# Side-chain replacements in a minibinder against a SnoaL-like protein

The target was a bacterial SnoaL-like domain-containing protein.

Target sequence: MADVILSIPDARRIAEDWVAAWNTRDLERILSHYAEDVVFFSPSVVTRYGEPTGVLRGKHALREHFRQGLETFGANVRFTILDVLSGVNGYTVYYSRENGAAVVDTVVVDALGKGVQVHAHYRAA

Starting minibinder: MKKTPKEFAEEVIKNALSDEEIIAILRELKTVKEFKEFFETLLAAEDKSPNAAKGLDVMYESQF

Predicted structure:
Amino acid sequence: MADVILSIPDARRIAEDWVAAWNTRDLERILSHYAEDVVFFSPSVVTRYGEPTGVLRGKHALREHFRQGLETFGANVRFTILDVLSGVNGYTVYYSRENGAAVVDTVVVDALGKGVQVHAHYRAA
Amino acid sequence: MKKTPKEFAEEVIKNALSDEEIIAILRELKTVKEFKEFFETLLAAEDKSPNAAKGLDVMYESQF
Repeated sequence: MADVILSIPDARRIAEDWVAAWNTRDLERILSHYAEDVVFFSPSVVTRYGEPTGVLRGKHALREHFRQGLETFGANVRFTILDVLSGVNGYTVYYSRENGAAVVDTVVVDALGKGVQVHAHYRAA
Repeated sequence: MKKTPKEFAEEVIKNALSDEEIIAILRELKTVKEFKEFFETLLAAEDKSPNAAKGLDVMYESQF
């Protein structure tokens, strides 16, 4: 099968739903954006767990990571989209957190548009 | 001698800790309840303490 190129409007629609899910703290809606076998790379995994690879594997591990964060920050969670870029079998969300930190997630998607590999990047404060 | 999450947060507020020292404190917190108490203590001090703001920045990078 040829690779899927996400249109800009489709990438934006996916990113907007993902941000809305975070902003309503709807864990299952957030997780609906990820494949069961997702591989998630983030500096947060290194910082939180001391895991030097920075990786979480599988939706179960990702669910628990996100659940703990949502419980910790509670009503203070607020993501704001700064930009969305589309690519081959993927998209990038450039967004800010409630403290002004900037984050970039690059996402490889499956045929259903669900993230199978995610790389989060942070701008140094 | 284990510090409570509030005592750890006070240590962050009172001292100009490095990112590495703050991360070490985060690893002393074991439960979500402890993380939440630490977060809320720093948040309450944020507008009056650059050190609290720095601690929050490190913490925001640890959870998602």

All structures and effects on binding below came from a prediction model, so they are informed guesses rather than measurements.

## Binder helices 2 and 3

The first mutant was L43F, in helix 3 of the binder, where Leu43 only grazed the target's Asn76. Computed binding stayed about the same, and the starting design remained the current lead. The phenylalanine did settle against Asn76, but a ring lying beside a polar loop residue probably had little to gain.

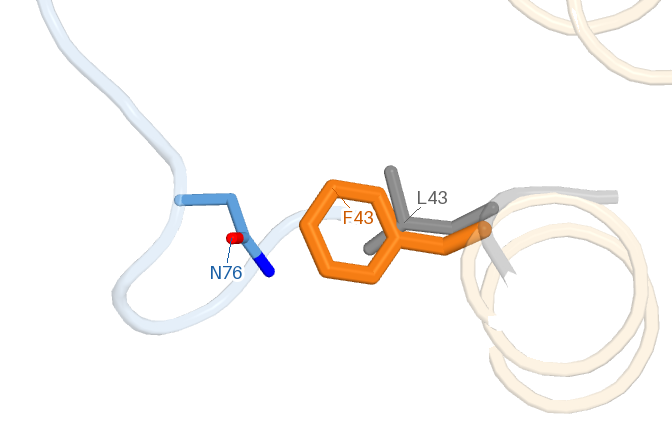
L43F beside the target's Asn76, with the old side chain in gray, the new one in orange and target residues in blue. Only one of the repeated predictions is pictured each time, with dashes for its possible hydrogen bonds; the text counts only contacts that most of the models share.

R27P, in helix 2, replaced an arginine that hydrogen-bonded to the backbone of the target's Val46. The prediction came out roughly level, and the replacement was not kept. Proline could not donate that bond and rested against the target's Tyr49 instead. Meanwhile, the binder's Leu26 met the target's Thr47, and the backbones of binder Leu26 and Leu29 formed hydrogen bonds with target Arg48. These new contacts may have made up for the lost one.

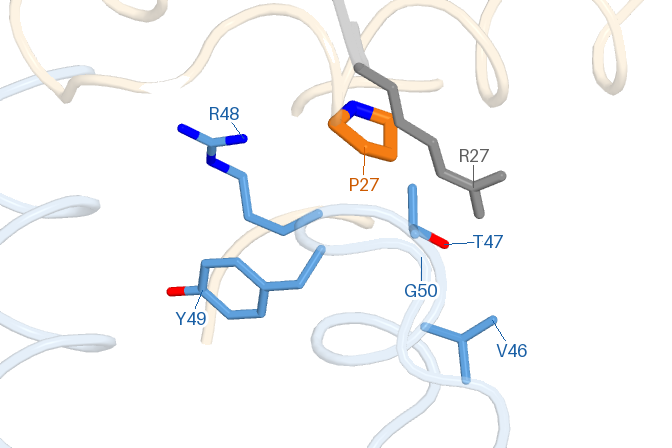
R27P with the target's stretch from Val46 to Gly50.

Next came K36F, at a helix 3 lysine that lightly brushed the target's Glu71 and Thr72. This mutant was far less likely to bind, by the model, which could not place it reliably on the target. Such faint original contacts did not explain so large a drop. Possibly a rigid ring did not fit where a flexible, charged chain had lain beside a glutamate.

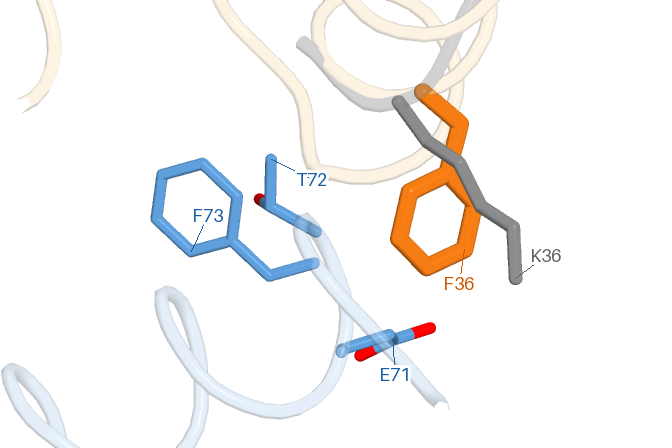
K36F laid onto the earlier design's pose, near the target's Glu71, Thr72 and Phe73.

F39W enlarged a helix 3 ring that sat against the target's Thr72, Phe73 and Asn76. Computed binding went down sharply, and no trustworthy complex emerged. Tryptophan is aromatic too, but its double ring may have been too bulky for the space.

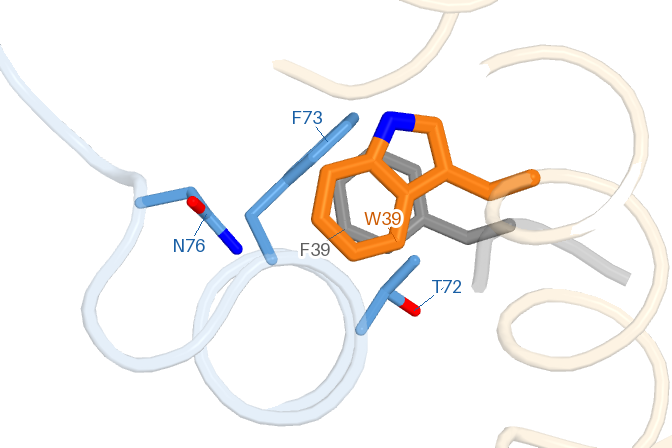
F39W with the target's Thr72, Phe73 and Asn76.

F39H put a smaller, more polar ring in place of the same phenylalanine. It too was predicted to bind much worse, with no dependable pose. Excess bulk could not be the cause here, which suggested that the patch around the target's Phe73 favored both the shape and the nonpolar character of phenylalanine.

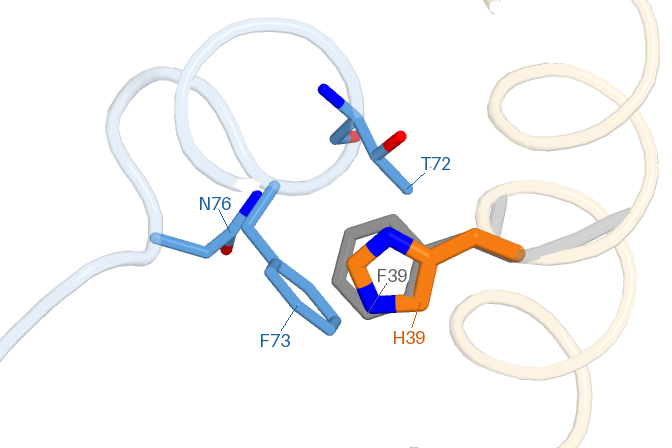
F39H laid onto the earlier design's pose, beside the target's Thr72, Phe73 and Asn76.

One turn earlier in the helix, F35E replaced a phenylalanine that leaned on the target's Arg48 and Thr72. The change was computed to be about neutral and was not carried forward. Glu35 formed a salt bridge with Arg48, and both touched and hydrogen-bonded to Thr72. Elsewhere, the binder's Tyr60 gained contact with target Arg97, and the binder's Gln63 gained a hydrogen bond to Arg48. Charged groups pay a price for shedding water, so the new polar bonds may only have balanced the loss of the ring.

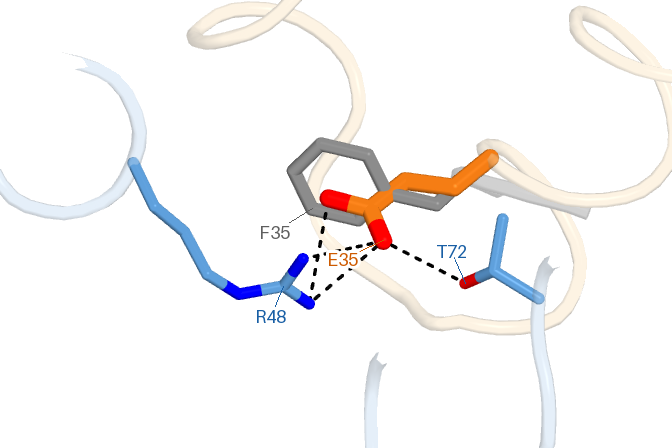
F35E with the target's Arg48 and Thr72.

## Binder position 60 and the middle of helix 3

Y60E was in helix 4. The binder's Tyr60 lay against the target's Phe73, Glu98 and Asn99, and made a backbone hydrogen bond with Arg97. The mutant came out far behind in the prediction and had no convincing docked arrangement. Glutamate removed a broad aromatic surface and would have put a negative charge near Glu98, and either could have hurt.

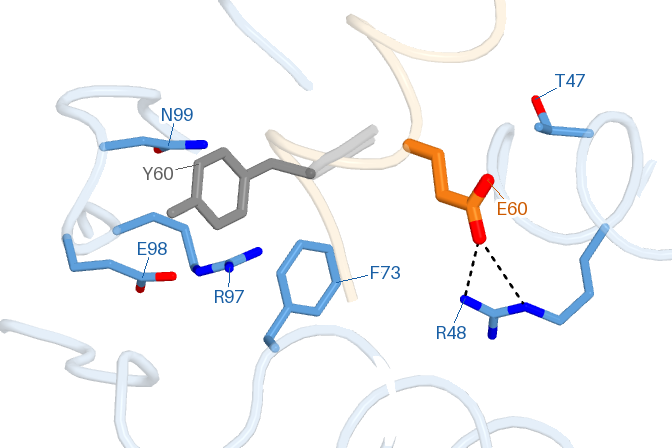
Y60E with target residues including Phe73, Arg97, Glu98 and Asn99.

Y60K gave that same tyrosine position the opposite charge. It was computed to be strongly unfavorable, and again the model could not settle on a pose. Since both charges fared badly, the missing ring seemed a better explanation than repulsion from any one target residue.

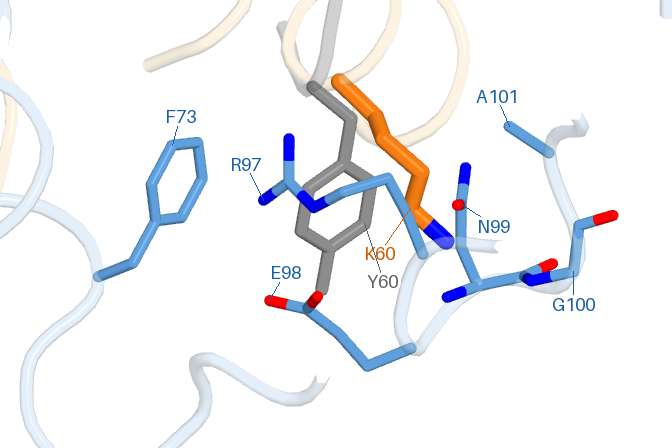
Y60K laid onto the earlier design's pose, near the target's Phe73 and Arg97 through Ala101.

F35M returned to the binder's phenylalanine beside the target's Arg48 and Thr72. This mutant was predicted to bind better and became the current lead. Met35 touched the same target residues, so the contacts alone did not account for the gain. A flexible, nonpolar chain may have fitted them more comfortably than a rigid ring, without glutamate's cost in shedding water.

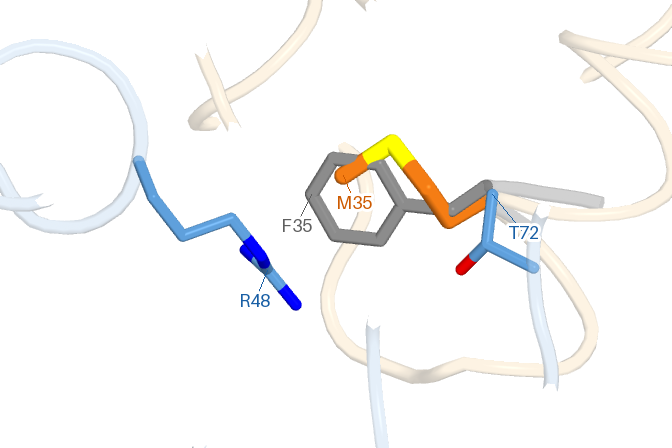
F35M with the target's Arg48 and Thr72.

Y60K was then made with Met35 in place. In this background, the binder's Tyr60 rested on the target's Phe73, Arg97, Glu98 and Asn99, and still had its backbone hydrogen bond with Arg97. Computed binding fell steeply, and the placement was unreliable. Met35 apparently could not make up for losing the tyrosine.

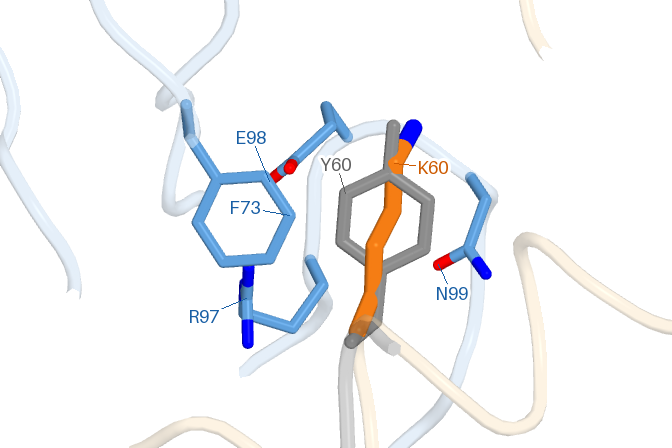
Y60K with the target's Phe73, Arg97, Glu98 and Asn99.

F39W was also repeated on the current lead, whose Phe39 still met the target's Thr72, Phe73 and Asn76. The model rated it much less likely to bind and offered no credible complex. Swapping the neighboring ring at binder position 35 for methionine did not seem to have made room for tryptophan.

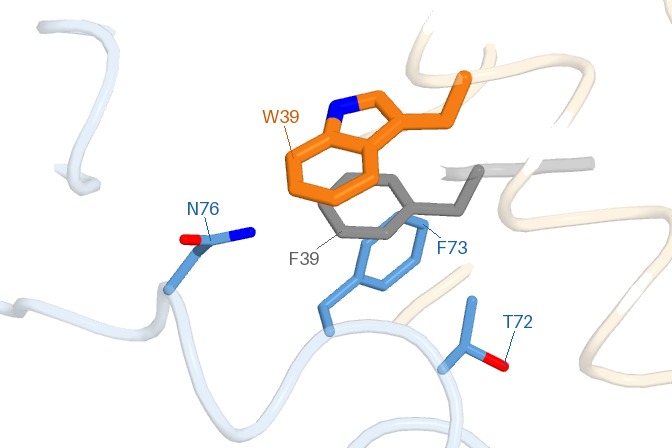
F39W in the Met35 background, with the target's Thr72, Phe73 and Asn76.

Y60Q put an uncharged amide in place of the tyrosine spanning the target's Phe73 and Arg97 through Asn99. It was predicted to bind far worse, and its position on the target was uncertain. Charge therefore could not be the whole problem. Glutamate, lysine and glutamine can all make backbone hydrogen bonds, but none has the flat ring that probably held this part of the interface together.

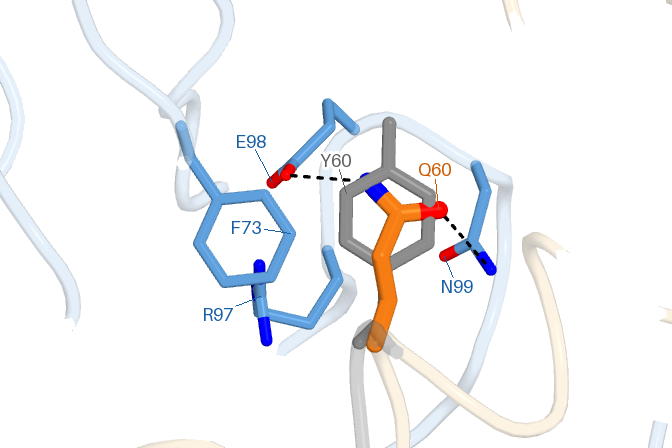
Y60Q with the target's Phe73, Arg97, Glu98 and Asn99.

## The binder's C-terminal end

E61L replaced a helix 4 glutamate that touched the target's Tyr122. Predicted binding was essentially unchanged, so the current lead kept Glu61. Leucine touched the same tyrosine, which suggested that the contact depended little on whether the side chain was charged or nonpolar.

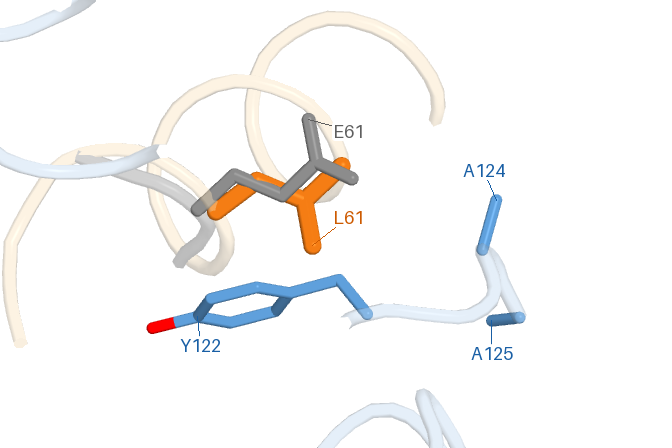
E61L with the target's Tyr122, Ala124 and Ala125.

Q63L, also in helix 4, changed a glutamine lying against the target's Phe73. The mutant came out ahead in the prediction and took over as the current lead, now carrying Met35 and Leu63. The leucine stayed on Phe73 and also reached the target's Arg48, Gly69 and Thr72. A branched nonpolar side chain probably filled this space better than an amide, especially over glycine, which leaves the surface of a helix open.

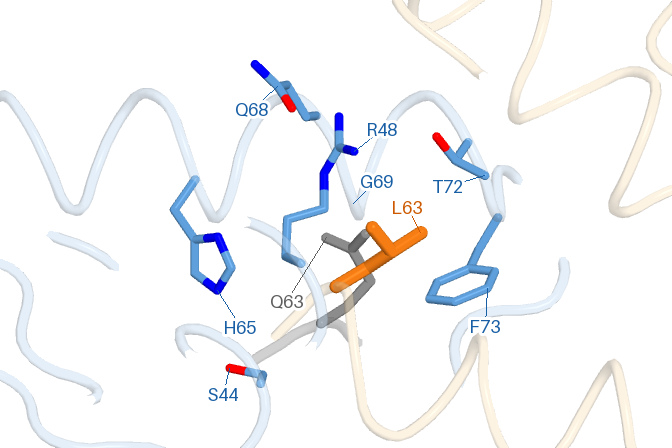
Q63L with target residues including Arg48, Gly69, Thr72 and Phe73.

F64P altered the binder's last residue, just beyond helix 4. Phe64 sat in a pocket lined by the target's Trp22, Phe66, Gly69, Leu70, Phe73, Phe79 and Arg97, and made a backbone hydrogen bond with Ser44. The replacement was computed to be highly unfavorable, leaving no well-defined binding mode. Proline would have left much of this largely aromatic pocket empty while also constraining the backbone, and this mutant could not separate the two effects.

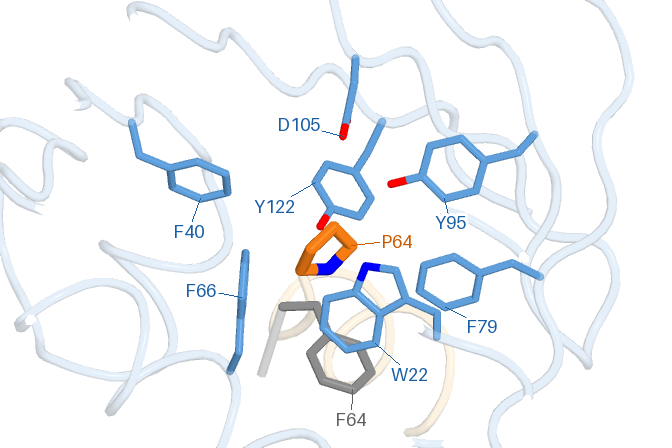
F64P with target residues including Trp22, Phe40, Phe66 and Phe79.

## Along the target's helical segments

V32Y, in binder helix 3, replaced a small valine nestled against the target's Gln68 and Glu71. Computed binding dropped a long way. Tyr32 kept the contact with Glu71 but not with Gln68, and the binder's Phe64 lost touch with Phe66 in the target's pocket. The larger side chain may have nudged the binder out of position, with effects reaching its C-terminus.

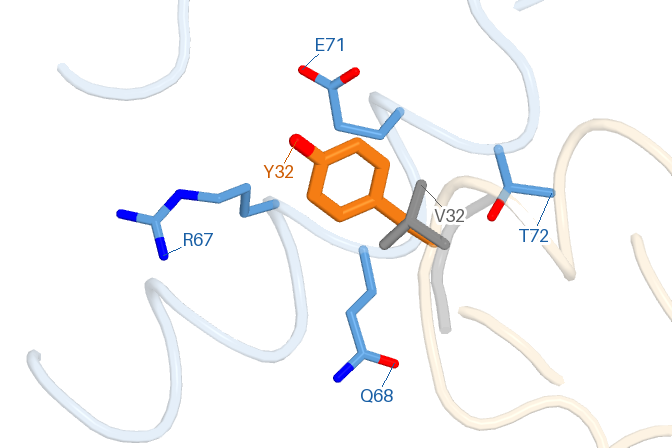
V32Y with the target's Arg67, Gln68, Glu71 and Thr72.

S62A removed the hydroxyl from a helix 4 serine that contacted the target's Thr47. This mutant was more likely to bind, by the model, and became the current lead, with Ala62 joining Met35 and Leu63. Alanine kept the Thr47 contact, so no new partner explained the gain. It favors helices more than serine does, and it may also have spared the interface a poorly satisfied polar group.

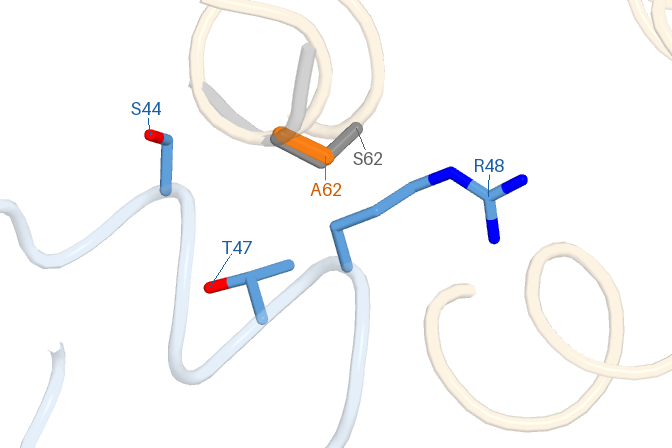
S62A with the target's Ser44, Thr47 and Arg48.

F39L placed a nonaromatic, hydrophobic side chain where the binder's Phe39 met the target's Thr72, Phe73 and Asn76. It fell well behind the current lead in the prediction. Leu39 still touched Thr72 and Phe73 but no longer reached Asn76. The binder's Met59 also lost the target's Phe73, and its Phe64 lost the target's Phe79. Taken with tryptophan and histidine, this suggested that neither aromaticity nor hydrophobicity was enough without the particular fit of phenylalanine.

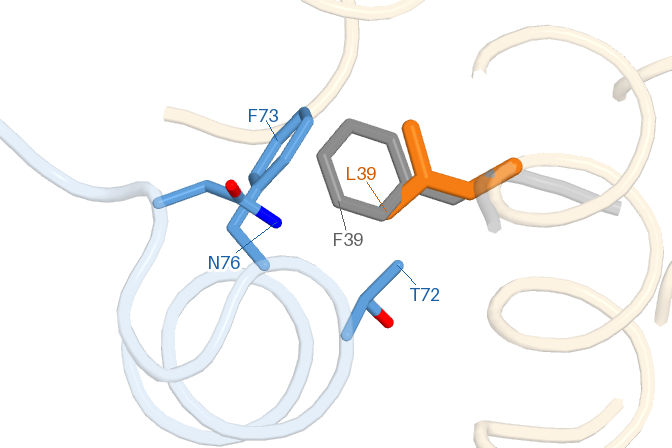
F39L with the target's Thr72, Phe73 and Asn76.

R27S shortened the helix 2 arginine, which in the current lead hydrogen-bonded to the backbones of the target's Val46 and Thr47. The mutant was predicted to bind much worse. Ser27 made no lasting contact with the target, the binder's Lys36 came away from target Thr72, and the binder's Phe64 lost a backbone hydrogen bond with target His65. Proline had been tolerated here in the starting design, but it had brought substitute contacts. Serine apparently gave up the arginine's hold and supplied nothing in return.

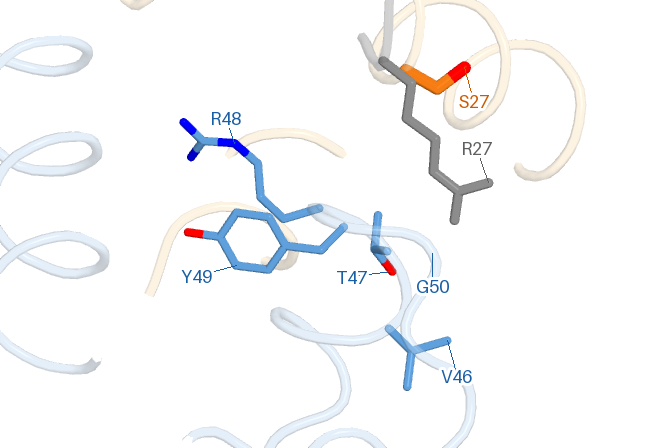
R27S with the target's stretch from Val46 to Gly50.

## What this target wants from a binder

The best design overall carried F35M, Q63L and S62A. It was predicted to bind far better than the starting design, and the model was confident about its interface.

Final minibinder: MKKTPKEFAEEVIKNALSDEEIIAILRELKTVKEMKEFFETLLAAEDKSPNAAKGLDVMYEALF

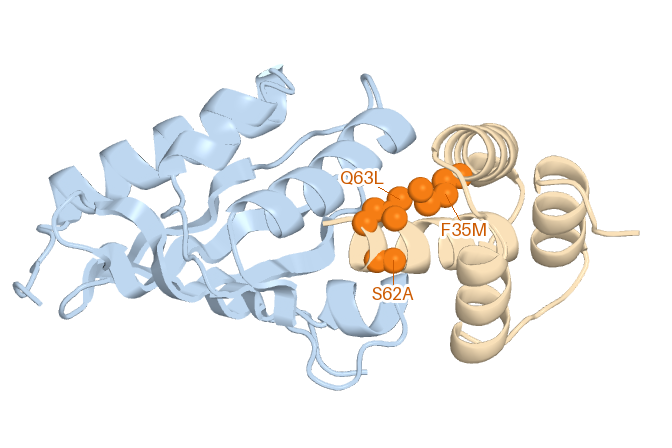
The whole final complex, with the target in pale blue, the binder in pale orange and the side chains that differ from the start as orange spheres.

The predictions favored an interface built on the binder's aromatic residues Phe39, Tyr60 and Phe64, all of which touched the target's Phe73. Phe64 filled the pocket lined by the target's Trp22, Phe66, Leu70 and Phe79, although only proline was tested against it. Tyr60 extended to the target's Arg97 through Asn99, where charged and amide side chains were poor substitutes. Position 39 favored phenylalanine over a larger ring, a more polar ring and leucine alike.

Around that core, the model preferred modest nonpolar side chains on the binder: methionine at 35 against the target's Arg48 and Thr72, alanine at 62 against Thr47, and leucine at 63 against Thr72 and Phe73. It also favored keeping a hold on the target's Val46 to Tyr49 stretch, which Arg27 provided through hydrogen bonds to the target's backbone.

The changes to avoid, by these predictions, were removing or reshaping the core rings, shortening Arg27 with nothing to take over its contacts, and putting bulky aromatics at binder positions 32 or 36 along the target's Gln68 to Thr72 face. Binder positions 43 and 61 tolerated the replacements tried but gained nothing from them. An extra contact, even a salt bridge, did not by itself raise computed binding.